Nanobody variants against Acinetobacter stercoris GspH

The target was the type II transport protein GspH from Acinetobacter stercoris.

Target sequence: MYRQEMNKIYQTIKHDIVFAKINALSQHQNIIICPSENFLICENNYWHKGMLIFVDKNMNKERDSTEKILLSSKTNLKYGTLIWKGFGNDQVLRFRSDNGLPLDSNGTFHYSAKDPDYSLNIYVSRMAQTRFEKTGK

Starting nanobody, numbered sequentially along the chain: QVQLAESGGGLVQPGGSLRLSCSASGGIRRVKVMGWYRQAPGKQRELVASIAVDDPTETNYADSVKGRFTISRDNVEKRVYLEMNNLKPEDTAVYYCNAKRGFTQYWGQGTQVTVSS

Modelled complex:
């Protein structure tokens, strides 16, 4: 259902942003959210399949087996696509170890449904707050 | 350049088993993930299973194959295996080995798996 997927993707993104912020603070580590289908490494342009959330110990924004996976969120979108437009064209969101905030990773998820009435922009602020705006009618 | 060669495909009855093998050669340093994809006629290629090169206990499976398929690898010879058990007609596809190095991925030629009475 178009409406159900539209609502689910917003709630999933909101949840994962909060999860990353909390874990960046509690772990005192940089936390990365990135797209992935394989859930082992980041895979550009795979936001519609899933999101991988992990500890980025060496500040390279890439995952290896020494960097703990905290959460794997399946998106498996059936009715639309999802792209991230953030600062610097990175396909990662980094939550800082010192404050839990994505100060250099604010931006917008664009959910584009096949029926454009169910398309969203999902804004992520520098303070890790989310809000959405329907872009269809 | 990473070169991949698959083997082990074939025809099997429902409930049967097959073992696919993939050998990797060439510039295989910095390959981080290997895996198996499949493509049935008229469908998009889909991920079946993935394994981390630097930690073979880190694996991932498509929901449709969990509990039936097992991915593993041989560190010494850079081989990846897919043990396929309790095969179903919907598992019929060309199976492709895949390797990911940085932002580049490499594909094998594919091996046909057919599950039919």
């Amino acid at each position: 259902m178009y409406r159900q997927e539209m609502n689910k993707i917003y709630q999933t993104i909101k949840h994962d942003i909060v999860f990353a912020k909390i874990n960046a603070l509690s772990q005192h580590q940089n936390i990365i959210i990135c797209p992935s289908e394989n859930f082992l490494i980041c895979e550009n342009n795979y936001w519609h399949k899933g999101m991988l959330i992990f500890v980025d110990k060496n500040m390279n924004k890439e995952r290896d087996s020494t960097e703990k996976i905290l959460l794997s969120s399946k998106t498996n979108l059936k009715y639309g696509t999802l792209i991230w437009k953030g600062f610097g064209n990175d396909q990662v969101l980094r939550f800082r170890s010192d404050n839990g905030l994505p100060l250099d990773s604010n931006g917008t998820f664009h959910y584009s449904a096949k029926d454009p009435d169910y398309s969203l922009n999902i804004y992520v602020s520098r303070m890790a707050q989310t809000r959405f705006e329907k872009t269809g009618k | 350049q990473v070169q991949l060669a698959e083997s082990g495909g074939g025809l099997v009855q429902p409930g049967g088993s097959l073992r696919l093998s993939c050998s990797a050669s060439g510039g295989i340093r910095r390959v981080k993930v290997m895996g198996w994809y499949r493509q049935a006629p008229g469908k998009q290629r889909e991920l079946v299973a993935s394994i981390a090169v630097d930690d073979p206990t880190e694996t991932n499976y498509a929901d449709s194959v969990k509990g039936r398929f097992t991915i593993s690898r041989d560190n010494v010879e850079k081989r990846v295996y897919l043990e396929m058990n309790n095969l179903k007609p919907e598992d019929t596809a060309v199976y492709y080995c895949n390797a990911k190095r940085g932002f580049t991925q490499y594909w094998g030629q594919g091996t046909q798996v057919t599950v039919s009475s």

All structures and binding outcomes here were computed, and none was measured.

The first variant made the edit Phe103Ile in the nanobody's CDR3, where the phenylalanine lay against target Asn44. Predicted binding was unchanged, and the starting sequence remained the working design. Isoleucine only grazed Asn44, suggesting that the ring's contact with this polar residue was worth little.

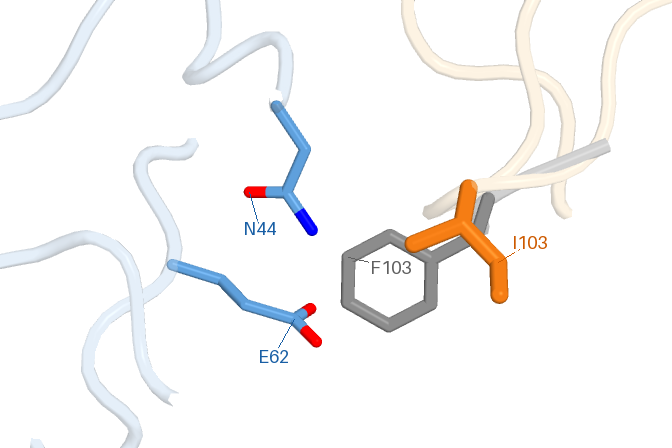
Phe103Ile near target Asn44 and Glu62, with the old side chain gray, the new one orange and target residues blue. These views use one predicted model apiece and draw its polar contacts as dashes; some don't hold up in repeat predictions, and the text doesn't count them.

Lys100Tyr replaced a CDR3 lysine that rested on target Ile41 and Glu43 and formed a salt bridge with the latter. The edit was predicted to improve binding and was kept. Tyrosine retained both packing contacts without the salt bridge. Elsewhere, nanobody Tyr37 met target Glu37, Ser50 hydrogen-bonded to the target's Asn38 backbone, and Gln105 hydrogen-bonded to target Tyr46. The gain may have reflected this broader fit.

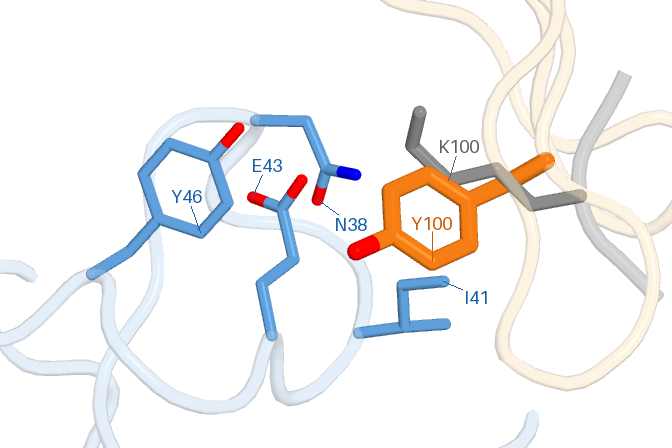
Lys100Tyr with target Asn38, Ile41, Glu43 and Tyr46.

Glu58Gln and Thr59Tyr in CDR2 were combined with Gln105Asn in CDR3. Glu58 had formed a salt bridge with target Arg63 and touched Ser65, Thr59 had skimmed Leu40, and Gln105 had bonded to Tyr46. The predicted effect was neutral, so the working design stood. Gln58 hydrogen-bonded to Arg63 and the Ser65 backbone, Tyr59 stayed marginal, and Asn105 bonded to both Glu43 and Tyr46. The new hydrogen bonds may have offset the lost charge pair.

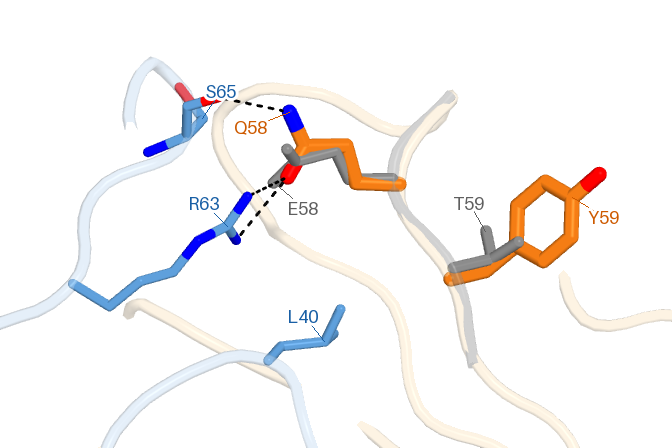
Glu58Gln and Thr59Tyr with target Leu40, Arg63 and Ser65.

Ser50Leu changed a CDR2 serine that sat against target Asn38 and hydrogen-bonded to its backbone. It was predicted to be severely damaging and was dropped. The complex could not be modelled reliably, leaving no contacts to inspect. Leucine lacks the hydroxyl and may have been too bulky for the space.

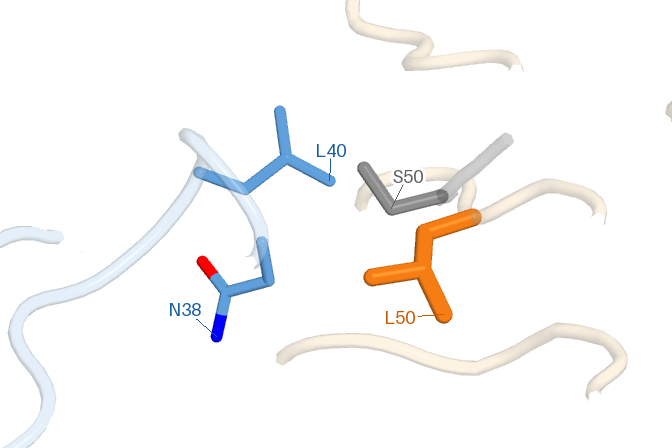
Ser50Leu beside target Asn38 and Leu40.

In CDR1, Val33Trp replaced a valine nestled against target Asn38, Leu40 and Ile41. Predicted binding was greatly reduced, and valine stayed. Again no dependable binding arrangement emerged. Tryptophan is hydrophobic too, but its double ring probably could not fit where valine already met the target.

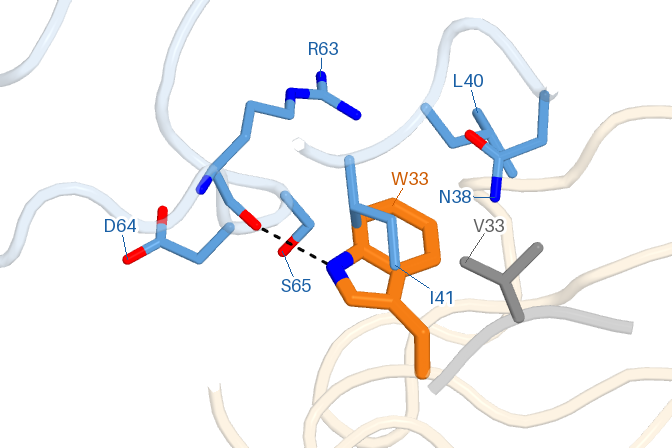
Val33Trp with target Asn38, Leu40, Ile41 and Arg63 to Ser65.

Phe103Gln returned to the CDR3 phenylalanine, which by now made only glancing contact with target Glu62. The predicted effect was positive, and this variant became the working design. Glutamine lay against Asn44 and hydrogen-bonded to the backbones of Cys42 and Asn44. Its amide apparently engaged polar groups in this target loop that neither phenylalanine nor isoleucine could satisfy.

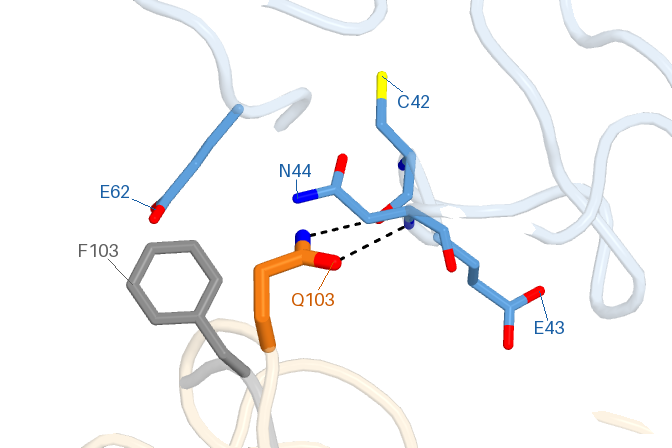
Phe103Gln with target Cys42, Glu43, Asn44 and Glu62.

Ser50Ala and Ile51Leu in CDR2 came together with Gln103Asp. Ser50 had bonded to the target's Asn38 backbone, Ile51 had brushed Leu40, and Gln103 had bonded to Cys42 and Asn44. The combination was predicted to impair binding and was set aside. All three new side chains made only faint contact, and the backbone hydrogen bonds from positions 50 and 103 disappeared. Those losses were a plausible cause, and aspartate may also have been unwelcome near target Glu43, but no single edit could be blamed.

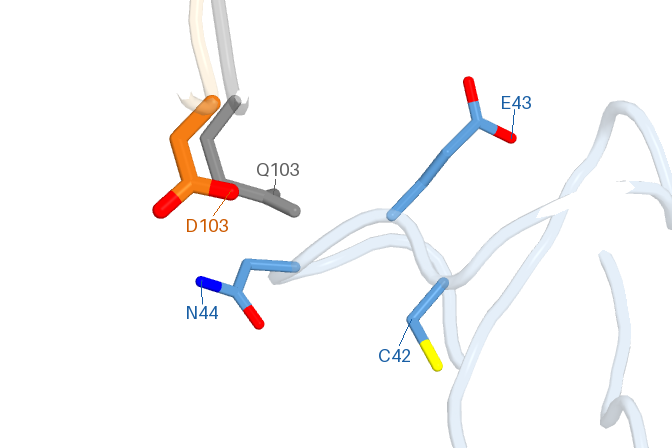
Gln103Asp beside target Cys42, Glu43 and Asn44.

Asp54Glu lengthened a CDR2 residue that hydrogen-bonded to target Ser65. It was predicted to be tolerated, with no clear gain, and was not adopted. Glutamate kept that bond and added another to the Ser65 backbone. The extra bond seemed to add little, perhaps because water competed for the same groups.

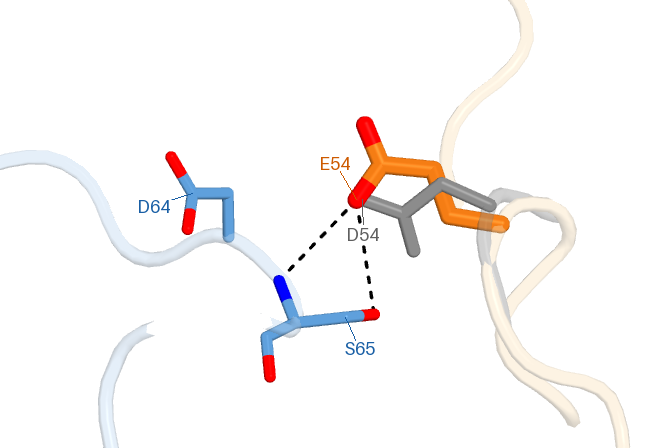
Asp54Glu near target Asp64 and Ser65.

The next variant combined Ala52Phe in CDR2, Asp54Glu and the reversion Tyr100Lys. Ala52 had scarcely reached target Leu40 and Ser65, Asp54 had bonded to Ser65, and Tyr100 had covered Ile41 and Glu43, hydrogen-bonding to the latter. Predicted binding was improved, and all three edits entered the working design. Phe52 spanned two target loops, contacting Leu40 and Ile41 in one and Arg63, Asp64 and Ser65 in the other. Glu54 bonded to Ser65 and lay against Asp64 despite their shared charge, while Lys100 restored the Glu43 salt bridge. Nanobody Lys32 traded its salt bridge with Glu62 for contact with Ile41, and Ser50 lost its hold on Asn38. Filling the space beside Ala52 was a likely benefit, although this variant did not separate the edits.

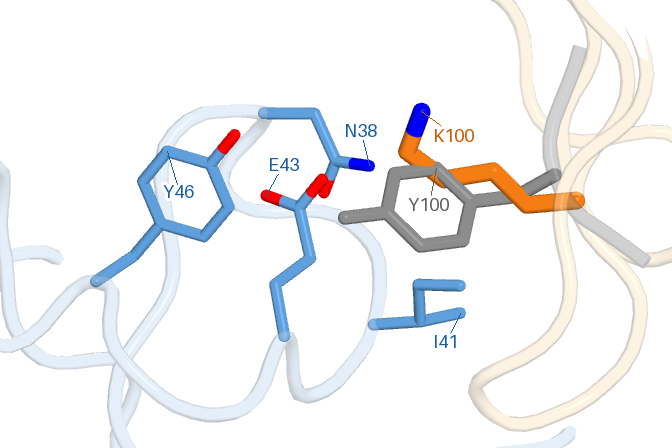
Tyr100Lys with target Asn38, Ile41, Glu43 and Tyr46.

Ser50Leu was tried again, now that the serine only skirted target Asn38 and Leu40. The predicted effect was strongly negative, so serine remained. Leucine pressed against Asn38, while framework Leu47 lost contact with target Glu37 and Asn38, and framework Asn60 swapped packing on Asn38 for a bond to its backbone. With no serine hydrogen bond left to lose, bulk was the likelier explanation.

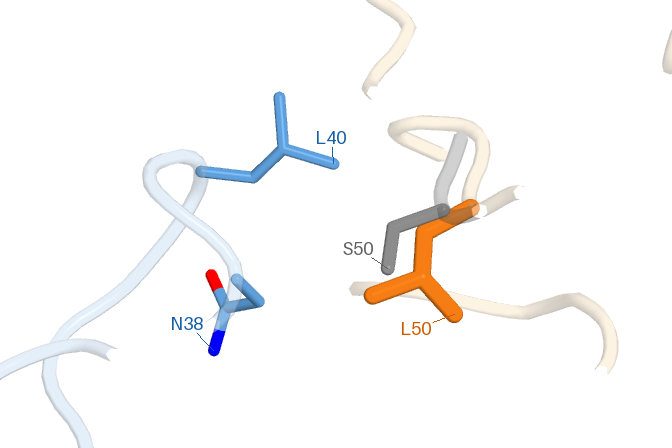
Ser50Leu with target Asn38 and Leu40.

Phe52Val shrank the nanobody side chain that bridged target Leu40, Ile41 and Arg63 to Ser65. This was predicted to impair binding and was not kept. Valine reached only Leu40. Nanobody Lys32 left Ile41 and returned to Glu62, and Glu54 moved away from Asp64. As a single edit, this supported the inference that the ring's reach across both loops mattered.

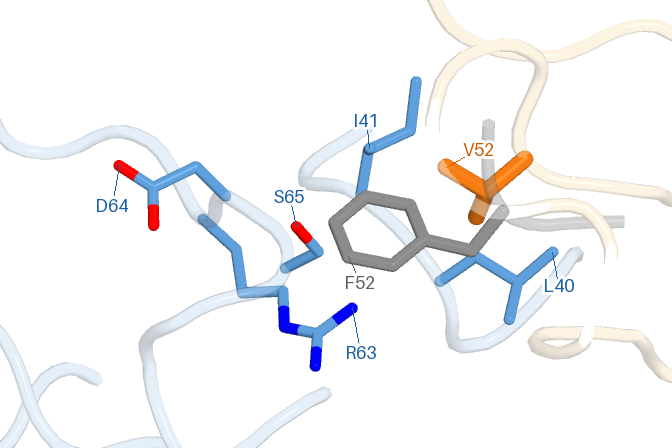
Phe52Val with target Leu40, Ile41, Arg63, Asp64 and Ser65.

Val33Ile, Phe52Tyr and Glu54Tyr were made together. Val33 had rested on target Leu40 and Ile41, Phe52 had bridged the two loops, and Glu54 had touched Asp64 and bonded to Ser65. The set was predicted to be very damaging, and the working design stayed as it was. Ile33 kept valine's contacts, but Tyr52 lost Leu40 and Arg63, and Tyr54 found no stable partner. Crowding around position 52 or loss of the Ser65 bonds could each have contributed.

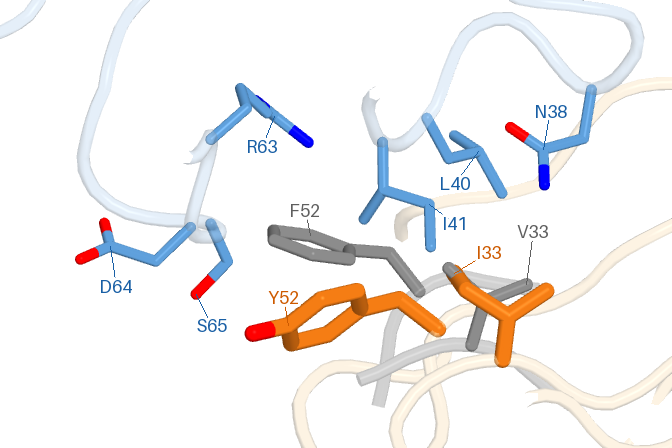
Phe52Tyr and Val33Ile with target Asn38, Leu40, Ile41 and Arg63 to Ser65.

Ile51Val trimmed a CDR2 residue that hardly touched target Leu40. Predicted binding was essentially unchanged, and isoleucine was retained. Valine was just as peripheral, so the missing carbon probably had no role at the interface.

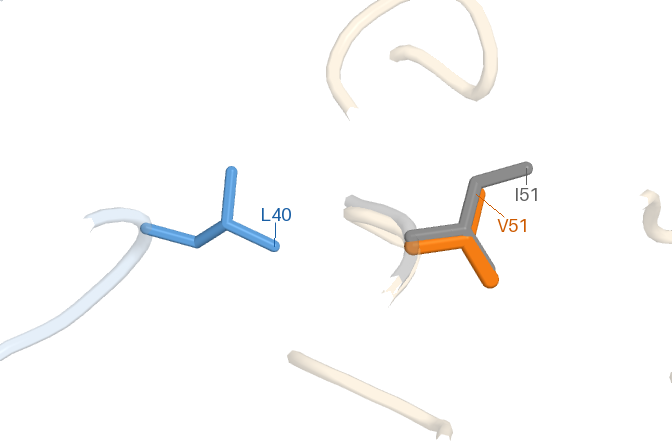
Ile51Val near target Leu40.

Phe52Pro replaced the nanobody's aromatic contact with target Leu40, Ile41 and Arg63 to Ser65. Predicted binding was sharply reduced, and phenylalanine stayed. Like valine, proline touched only Leu40, and the contacts of Lys32 with target Ile41 and Glu54 with target Asp64 were lost. Its constrained backbone may also have distorted CDR2, which would explain the heavier penalty.

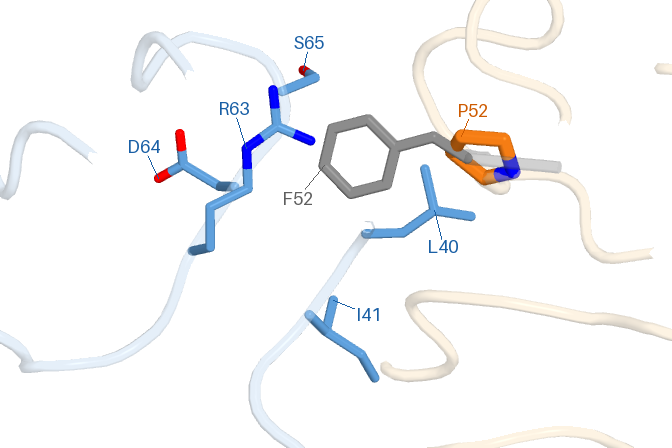
Phe52Pro with target Leu40, Ile41, Arg63, Asp64 and Ser65.

Val33Phe enlarged the CDR1 residue lying on target Leu40 and Ile41. The predicted effect was negative, and the edit was discarded. The ring kept those contacts and added Asn38, but nanobody Lys32 lost Ile41, and Asn60 exchanged its packing on Asn38 for a backbone hydrogen bond. As with tryptophan, the position seemed to have too little room for an aromatic side chain.

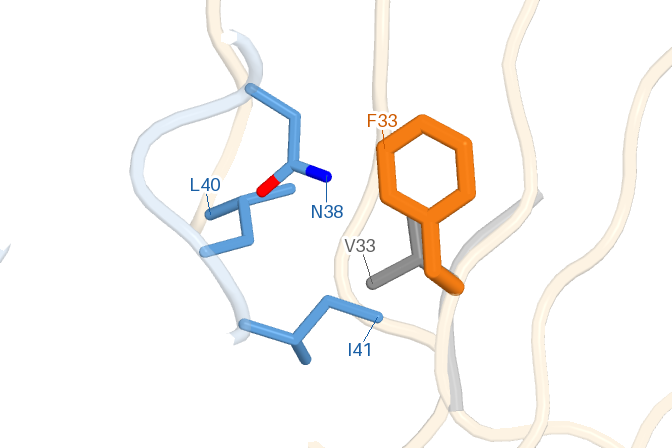
Val33Phe with target Asn38, Leu40 and Ile41.

The best design overall differed from the start by Ala52Phe, Asp54Glu and Phe103Gln, with position 100 back to lysine. Its predicted binding was greatly improved over the start, and its interface was modelled with confidence.

Final sequence: QVQLAESGGGLVQPGGSLRLSCSASGGIRRVKVMGWYRQAPGKQRELVASIFVEDPTETNYADSVKGRFTISRDNVEKRVYLEMNNLKPEDTAVYYCNAKRGQTQYWGQGTQVTVSS

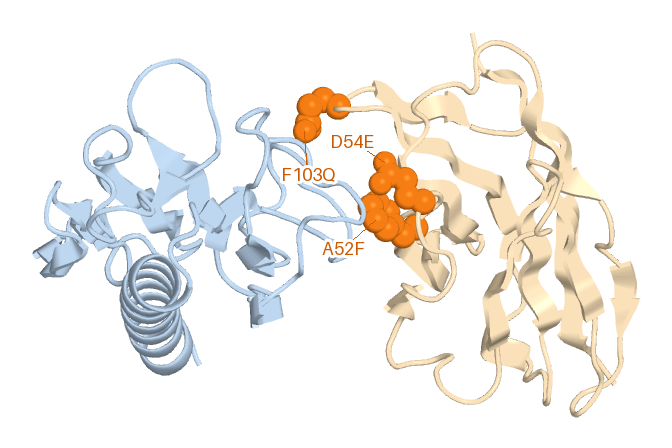
The final complex, with the target pale blue, the nanobody pale orange and side chains that differ from the start as orange spheres.

The predictions favored a binder that gripped two target loops, Glu37 to Asn44 and Glu62 to Ser65. At the center, they favored phenylalanine at nanobody position 52 to span both loops, with a compact valine at 33 on target Leu40 and Ile41. Position 103 did best with glutamine, whose neutral amide bonded to the target's Cys42 and Asn44 backbones. Position 50 favored the small serine, and either aspartate or glutamate at 54 could bond to target Ser65. At 100, both lysine and tyrosine covered target Ile41 and Glu43, and tyrosine was preferred in the only direct comparison, made before Phe52 and Gln103 were present. Salt bridges from nanobody Glu58 to target Arg63 and from nanobody Asp63 to target Lys74 also persisted, though neither was tested alone.

The predictions argued against aromatic rings at 33, leucine at 50, and valine or proline at 52. Tyrosines at 52 and 54 and aspartate at 103 warranted caution, but were seen only in combinations. Added bulk appeared to help where there was space to fill, as at 52, and to hurt where it disturbed neighboring contacts.